# Fitting a nanobody to orotidine 5'-phosphate decarboxylase

A binder at this site has to cover greasy side chains without stranding the polar groups beside them, which give up water when buried and need new hydrogen-bond partners. The target is a bacterial orotidine 5'-phosphate decarboxylase, an enzyme of pyrimidine synthesis.

Target sequence: MLDPRDRLIVGLDLPARAAAEELVANLGDAVGIYKIGMQLTFSGGFGLVRDLTDAGKSVFLDMKLLDIPNTVAGAVEAIAATGADFTTIHAYPQAMRAAVSARGDSGLKLLGVTVLTSLDDGDLSEAGYQGDLRDLVLRRAEQAAEIGMDGLICSPKEVAAIRAAVGDALELITPGIRPAGSDAGDQKRAATPSTAIRDGADRVVVARPITRAENPRAVAEAIVEEIGTAA

Starting nanobody: QVQLQESGGGLVQAGGSLRLSCAASGRTDNIFLMGWFRQAPGTEREFVAAIFVNSRRQYYADSVKGRFTISIDKAKNTVYLQMNSLKPEDTAVYYCAAIVIEDNKELADYWGQGTQVTVSS

The predicted pose of the binder on its target:
Amino acid sequence: MLDPRDRLIVGLDLPARAAAEELVANLGDAVGIYKIGMQLTFSGGFGLVRDLTDAGKSVFLDMKLLDIPNTVAGAVEAIAATGADFTTIHAYPQAMRAAVSARGDSGLKLLGVTVLTSLDDGDLSEAGYQGDLRDLVLRRAEQAAEIGMDGLICSPKEVAAIRAAVGDALELITPGIRPAGSDAGDQKRAATPSTAIRDGADRVVVARPITRAENPRAVAEAIVEEIGTAA
Amino acid sequence: QVQLQESGGGLVQAGGSLRLSCAASGRTDNIFLMGWFRQAPGTEREFVAAIFVNSRRQYYADSVKGRFTISIDKAKNTVYLQMNSLKPEDTAVYYCAAIVIEDNKELADYWGQGTQVTVSS
């Protein structure tokens, strides 16, 4: 069973490595797992992965790999060598098979990204989840489990359906989580840490609610406590 | 082992367009991700756009989505940034960057020297 602290991943959606290092120092032992995305990958992010892992933190290097099998395999080997604990692969079967093979014994956990979790346009609202797209997401989730992936990135809207389809075969990690009490319009649609965990997520990713907070550590501690109550 | 050379910067009026180029030379067969960053005076360097060399999958900062397009001509080892609807706040030095997988299986990043873009009102 995951410790509540290990269920929180803090997304370092920050423009520079120095800002990320300052936040990590502020958060201290309240947070054990950090996500590094595309912005930081170029800005010394591979050195940051090593520094964080040397300091006892776990790192999710969010690369969203989509390429021909040999390139995916090479990238997965290189990512494993950084000491990262998680990375993301688009959930196409050939890419997933190449990644699993290349990961070997490294301990790197491979997370699938489906077409719905890789789209960021508002046009993909409720209408985008109807019909063939939902069936495709569930089919990709089942393929990820069969191929031997470790988990999936799941939006809050799809995590319950994916959990029902794959059982305990995959870890489910849900981004886009906001603490309760955000804007009034968001309150009806907001996915909270508690809701995500109850719907079947193993871990949640929180970025701006922590990175932009006046007291990031206090916010992170409150989220961990909320997760512990919901589990 | 990888050298990156930017070109195409200059002075342009607001609403105008520029196309930046970044030519990669040296050992280019191990480049797997390329991108553009920019830095205005007194600010930190910020991400603009990135492209995976083989799959051509693209990523953009929110501030440039819909106005900028990244592309690559793999035969020429050159990445481009098409910048449309330019605003004074786009004024910056634009840097090209590449991520490579080195022979020892480690990831490394390489940077160009930058090209100035100035957008006048």
């Amino acid at each position: 069973m995951l410790d509540p602290r290990d269920r929180l991943i803090v997304g370092l959606d920050l423009p520079a490595r120095a800002a990320a290092e300052e936040l990590v120092a502020n958060l201290g032992d309240a947070v054990g797992i950090y996500k590094i995305g595309m912005q930081l990958t170029f800005s010394g992010g591979f050195g940051l992965v090593r520094d964080l892992t040397d300091a006892g933190k776990s790192v999710f290097l969010d690369m969203k790999l989509l390429d021909i099998p040999n390139t995916v395999a090479g990238a997965v080997e290189a990512i494993a060598a950084t000491g990262a604990d998680f990375t993301t692969i688009h959930a196409y079967p050939q890419a997933m098979r190449a990644a699993v093979s290349a990961r070997g014994d490294s301990g790197l956990k491979l997370l699938g990204v489906t077409v719905l979790t890789s789209l960021d346009d508002g046009d993909l609202s409720e209408a985008g989840y109807q019909g063939d797209l939902r069936d495709l997401v569930l089919r990709r989730a089942e393929q990820a489990a069969e191929i031997g992936m470790d988990g999936l990135i799941c939006s809050p809207k799809e995590v319950a359906a994916i959990r029902a389809a794959v059982g305990d075969a995959l870890e489910l990690i849900t981004p886009g989580i906001r603490p309760a009490g955000s804007d009034a319009g968001d309150q009806k649609r907001a996915a909270t840490p508690s809701t995500a965990i109850r719907d079947g997520a193993d871990r949640v990713v929180v970025a701006r609610p922590i990175t932009r907070a006046e007291n990031p550590r206090a916010v992170a501690e409150a989220i961990v406590e909320e997760i512990g109550t919901a589990a | 082992q990888v050298q990156l050379q930017e070109s195409g910067g200059g002075l342009v009026q607001a609403g105008g367009s520029l196309r930046l180029s970044c030519a990669a030379s040296g050992r280019t067969d191990n480049i797997f991700l390329m991108g553009w960053f920019r830095q205005a005076p007194g600010t930190e360097r910020e991400f603009v756009a990135a492209i995976f060399v083989n799959s051509r999958r693209q990523y953009y900062a929110d501030s440039v989505k819909g106005r900028f397009t990244i592309s690559i001509d793999k035969a020429k080892n050159t990445v481009y940034l098409q910048m449309n609807s330019l605003k004074p706040e786009d004024t910056a030095v634009y840097y090209c960057a590449a991520i490579v997988i080195e022979d020892n299986k480690e990831l490394a990043d390489y940077w160009g020297q930058g090209t100035q873009v100035t957008v006048s009102s």

Residues are numbered sequentially along each chain, not by an antibody scheme. Every structure and outcome here reflects a computer model's view of the interface, and none comes from the lab.

At the start, the nanobody's CDR1 and CDR3 loops and parts of its framework lie against target helices bearing M38, F42 and F46. CDR2 reaches toward the target loop running from M63 to I68.

1. What happens when the nanobody takes on M34I and I99F? Predicted binding is weaker. M34 only grazes target F42, whereas I99 nestles against target T41, F42 and F46. The variant cannot be placed reliably, so its contacts are unknown and neither mutation can be singled out.

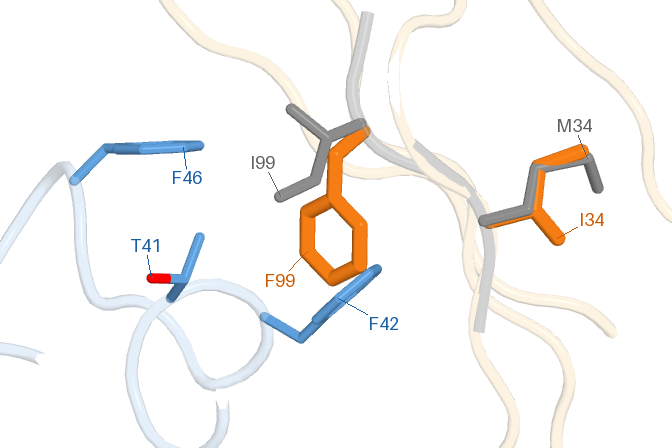
M34I and I99F laid onto the earlier pose near target T41, F42 and F46, with old side chains gray, new ones orange and target residues blue. In every panel, a dashed line is a polar contact in that particular model; the text goes by what most predictions agree on, which may be fewer bonds.

2. How does S55G fare in CDR2? It is a predicted loss. S55 rests on target L66 and hydrogen-bonds to its backbone. Glycine lacks the hydroxyl, and no dependable pose emerges, suggesting that this version of CDR2 relies on that bond.

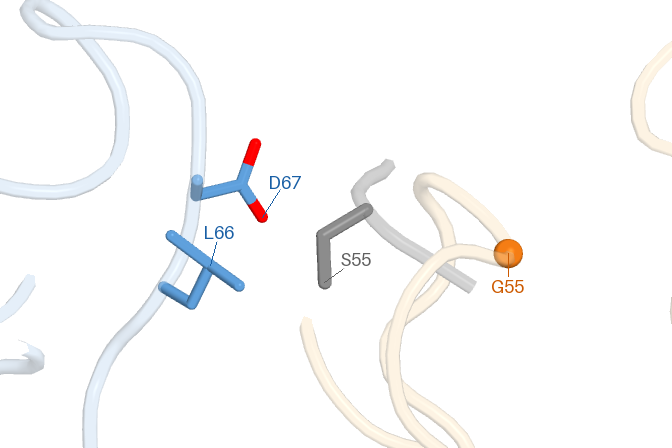
S55G laid onto the earlier pose, beside target L66 and D67.

3. What does F52D do nearby? It is predicted to destabilize the complex. F52 lies against target M38, and with aspartate the binding arrangement becomes uncertain. A short, charged side chain probably makes a poor substitute for a ring covering methionine.

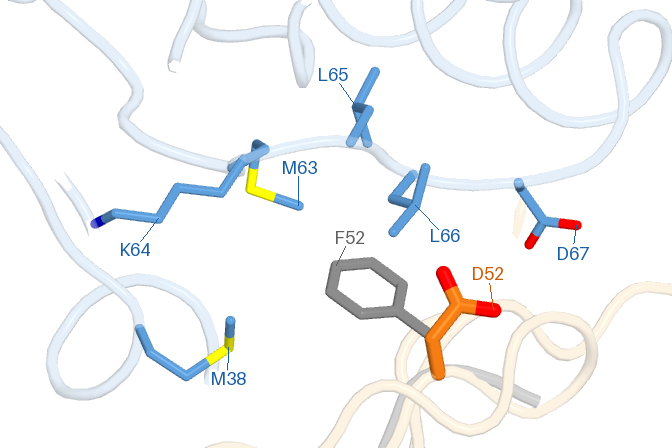
F52D beside target M38 and the loop from M63 to D67.

4. And R57I, which removes a charge? This mutation is expected to enhance affinity. Arginine touches and hydrogen-bonds to target H90, while isoleucine settles against target L66. A compact hydrocarbon plausibly suits that leucine and costs less to take out of water. R57I is carried forward in the best design so far.

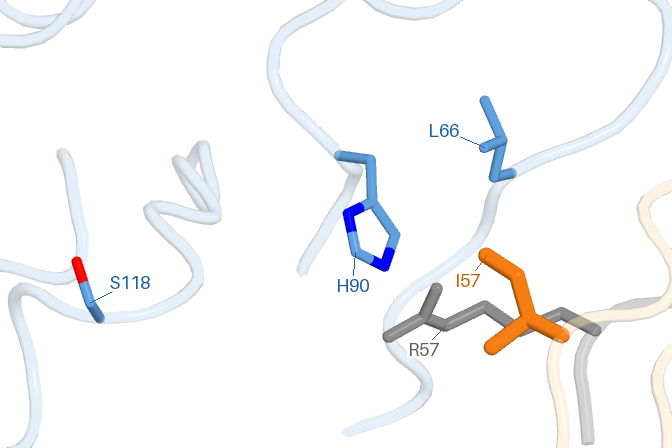
R57I with target L66, H90 and S118.

5. What comes of combining F32K, S55W and I99Q? The set is predicted to be damaging, and the nanobody sits differently. K32 loses phenylalanine's contact with target M63, and W55 meets target G74 instead of bonding to L66. Q99 keeps target F46 and bonds to its backbone, but leaves F42. Lost hydrophobic contact may contribute, though the effects cannot be separated.

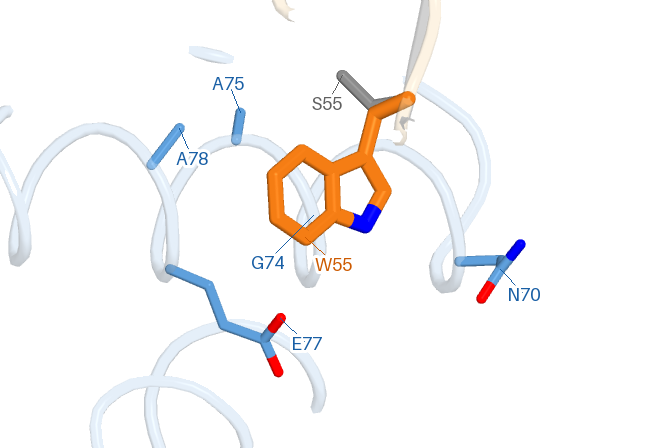
S55W near target N70, G74 and A78, with the old binder laid onto the new pose.

6. How do N30Q and L33R play out in CDR1? They bring a large predicted loss, with no trustworthy pose. N30 has no consistent partner, but L33 covers target M38 and F42. Putting a charge on that oily patch is the likelier cause, although neither mutation is tried alone.

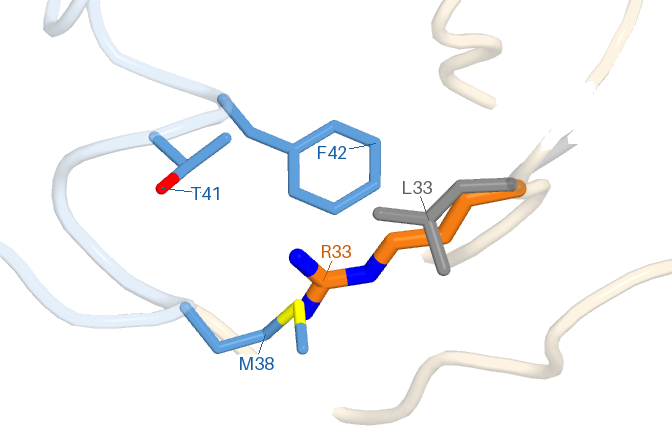
L33R laid onto the earlier pose, facing target M38, T41 and F42.

7. What if D109W puts a large ring in CDR3? It is expected to reduce affinity. Aspartate merely brushes target F42, whereas tryptophan presses on T41, F42 and G45. Meanwhile, nanobody W111 loses target F42 and nanobody F47 loses target M38, so the ring seems to gain its contacts at the framework's expense.

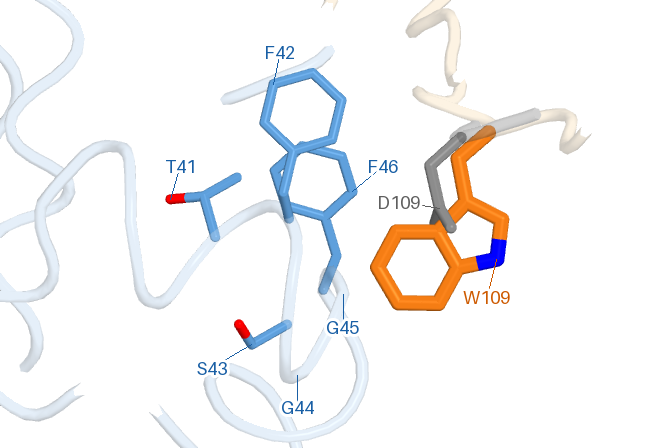
D109W alongside target residues T41 through F46.

8. Does A108V make a difference next door? It is predicted to be tolerated, with essentially no change, and is not kept. Alanine skims target F46 and valine finds no lasting contact, as might be expected at the interface's edge.

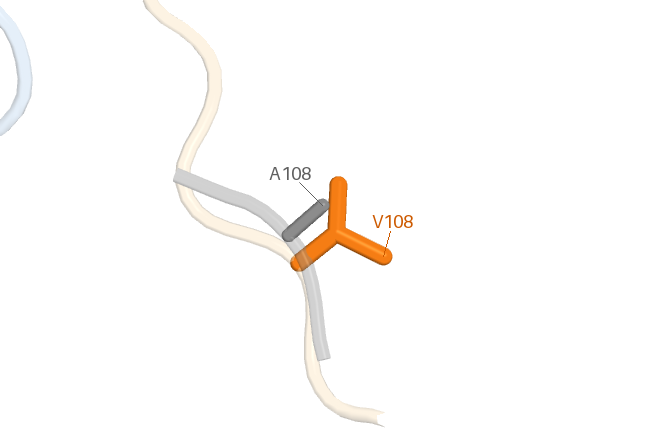
A108V, with no target residue close enough to be drawn.

9. What about F52L with I99F? The pair is predicted to destabilize the complex. Position 52 lets go of target M38 and L65, while F99 retains isoleucine's partners, target F42 and F46. Elsewhere, nanobody I101 gains target A78, but nanobody F47, Y59 and A97 each lose a contact, suggesting a wider disturbance.

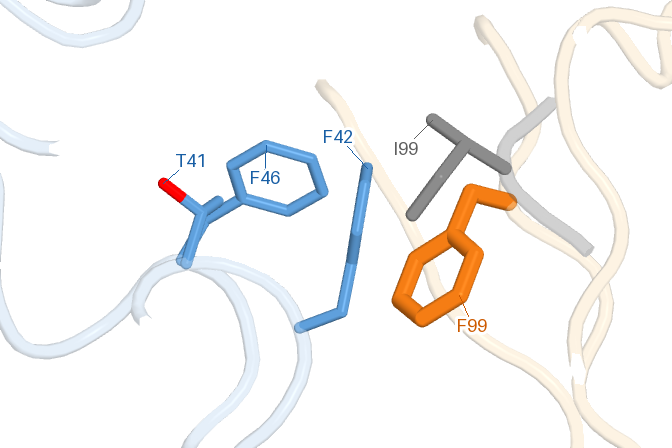
I99F with target T41, F42 and F46.

10. How does L33M compare? Predicted binding is about the same, so leucine stays. Both side chains cover target M38 and F42, which suggests some latitude among hydrophobic residues here. Nanobody F32 and I99 pick up target T71 and T41, respectively, while nanobody F52 slips off M38.

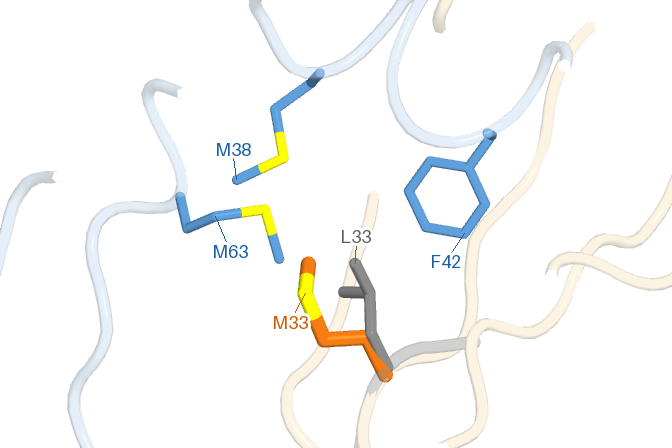
L33M with target M38, F42 and M63.

11. What does F52L do alone? Predicted binding is weaker. Phenylalanine leans on target M38 and L65, but leucine only just reaches K64 and L66. Being hydrophobic is apparently insufficient here, and the ring's reach or flat shape may matter.

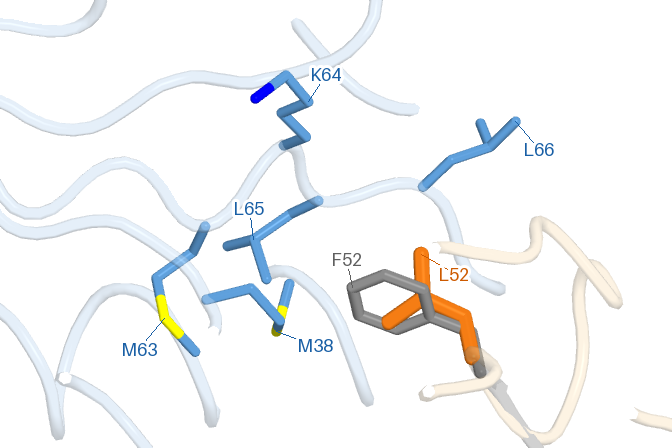
F52L near target M38 and residues M63 through L66.

12. Where do L33I and I101F lead? They give a predicted loss. I33 still touches target M38 and F42, while position 101 shifts from target G74 and A75 to A75 and A78. These similar contacts do not explain the result.

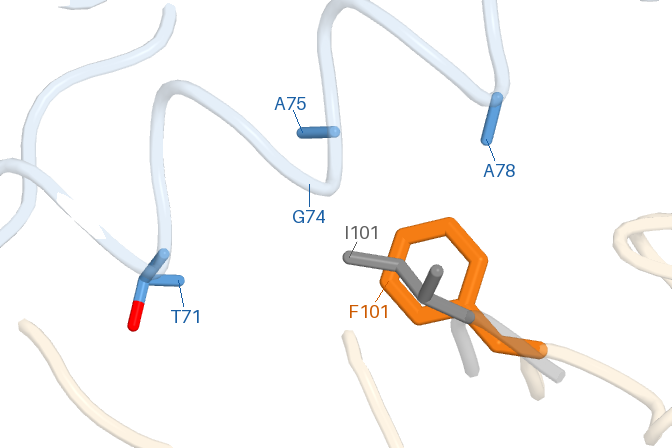
I101F beside target T71, G74, A75 and A78.

13. What happens when F52Y accompanies S55G? The result is a large predicted gain. Tyrosine gives up target M38, keeps L65, adds K64 and hydrogen-bonds to the backbone of M63. G55 loses serine's hold on target L66. Since S55G alone is a predicted loss in design 2, tyrosine may supply a replacement anchor while glycine lets the loop adjust. However, F52Y is never tried alone, and R57I is now present too. Both mutations join the best design so far.

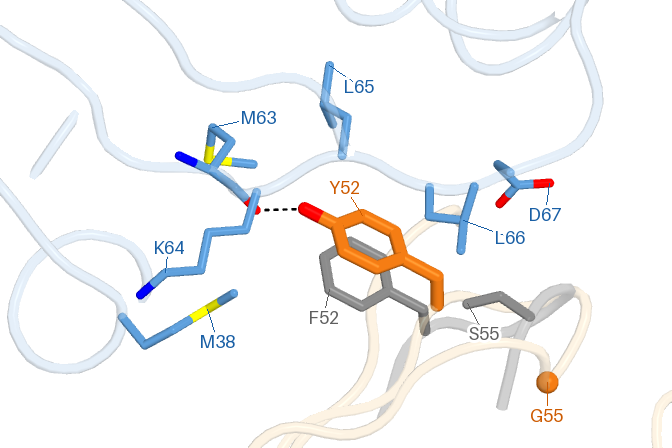
F52Y and S55G with target M38 and the loop from M63 to D67.

14. How does that design respond to F32I, K105G and D109S? Together they are predicted to stabilize the complex, and all are kept. Position 32 moves from target M63 and A75 to T71, while position 105 still only grazes target A78. Where aspartate skimmed the surface, S109 touches target F42 and hydrogen-bonds to its backbone, a role that suits a small hydroxyl. Nanobody E44 and I101 also gain target A16 and A78, respectively, and the backbone of nanobody N54 bonds to target D67. No single mutation can take the credit.

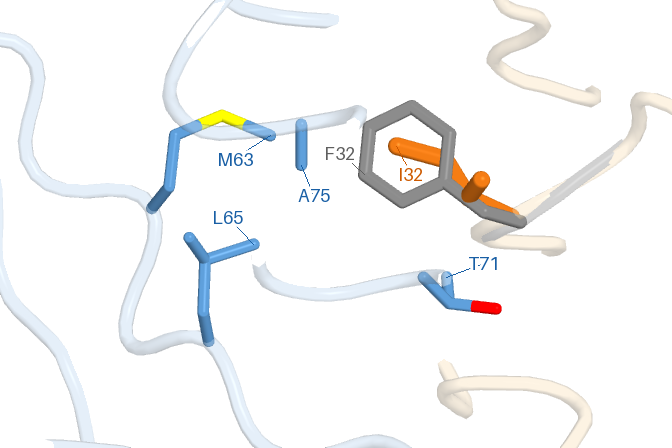
F32I among target M63, L65, T71 and A75.

15. What follows from Y52A, A98I and S109V? They are expected to reduce affinity. A52 forfeits tyrosine's grip on the target loop and only brushes L66. V109 touches target F42 and F46 but lacks serine's hydrogen bond, and position 98 remains marginal. Nanobody A50 loses target F42, and nanobody N54 loses its backbone bond to target D67 and its contact with I68. Removing both hydroxyl anchors is a plausible cause.

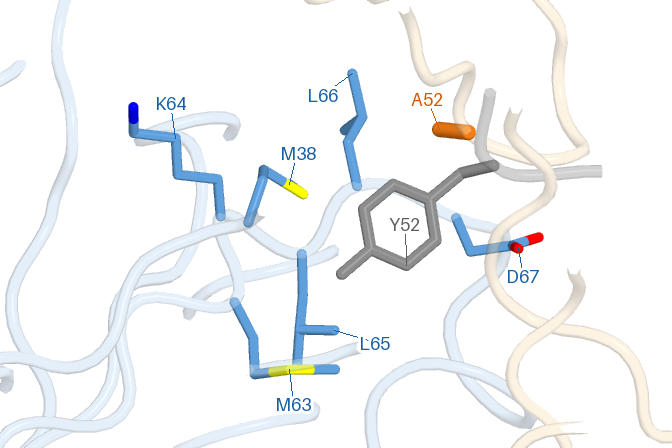
Y52A with target M38 and residues M63 through D67.

Design 14 is the best overall, carrying F32I, F52Y, S55G, R57I, K105G and D109S. Its predicted binding is far stronger than the starting nanobody's, and its interface is modelled with confidence.

Final sequence: QVQLQESGGGLVQAGGSLRLSCAASGRTDNIILMGWFRQAPGTEREFVAAIYVNGRIQYYADSVKGRFTISIDKAKNTVYLQMNSLKPEDTAVYYCAAIVIEDNGELASYWGQGTQVTVSS

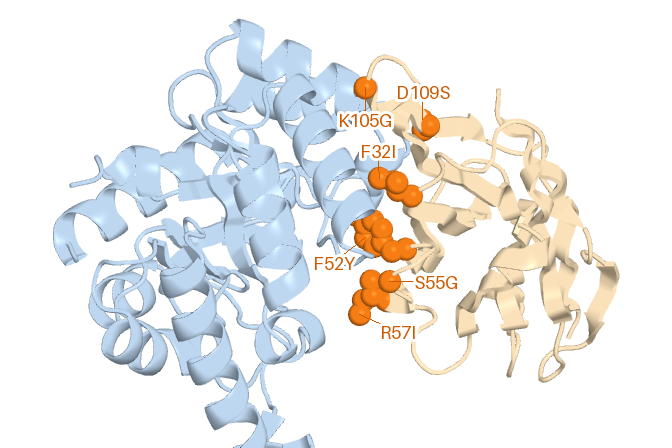
The whole final complex, with the target pale blue, the nanobody pale orange and side chains that differ from the start as orange spheres.

The predictions favor a hydrophobic cover for target M38, F42 and F46, supplied by nanobody L33, F37, F47, I99, L107 and W111, with I101 along the helix bearing target A75. At the target loop, they favor aromatic residues that also hydrogen-bond to backbone, nanobody Y52 and Y59, supported by polar N54 and nonpolar I57. Glycine at 55 is favored only in designs with Y52, and a small hydroxyl at 109 as part of a set with I32 and G105.

The same predictions argue against charge at nanobody positions 33 and 52, losing the ring at 52, and tryptophan at 109. Phenylalanine at 99 or 101 also looks unpromising, although those warnings, like the one for position 33, come only from combined mutations.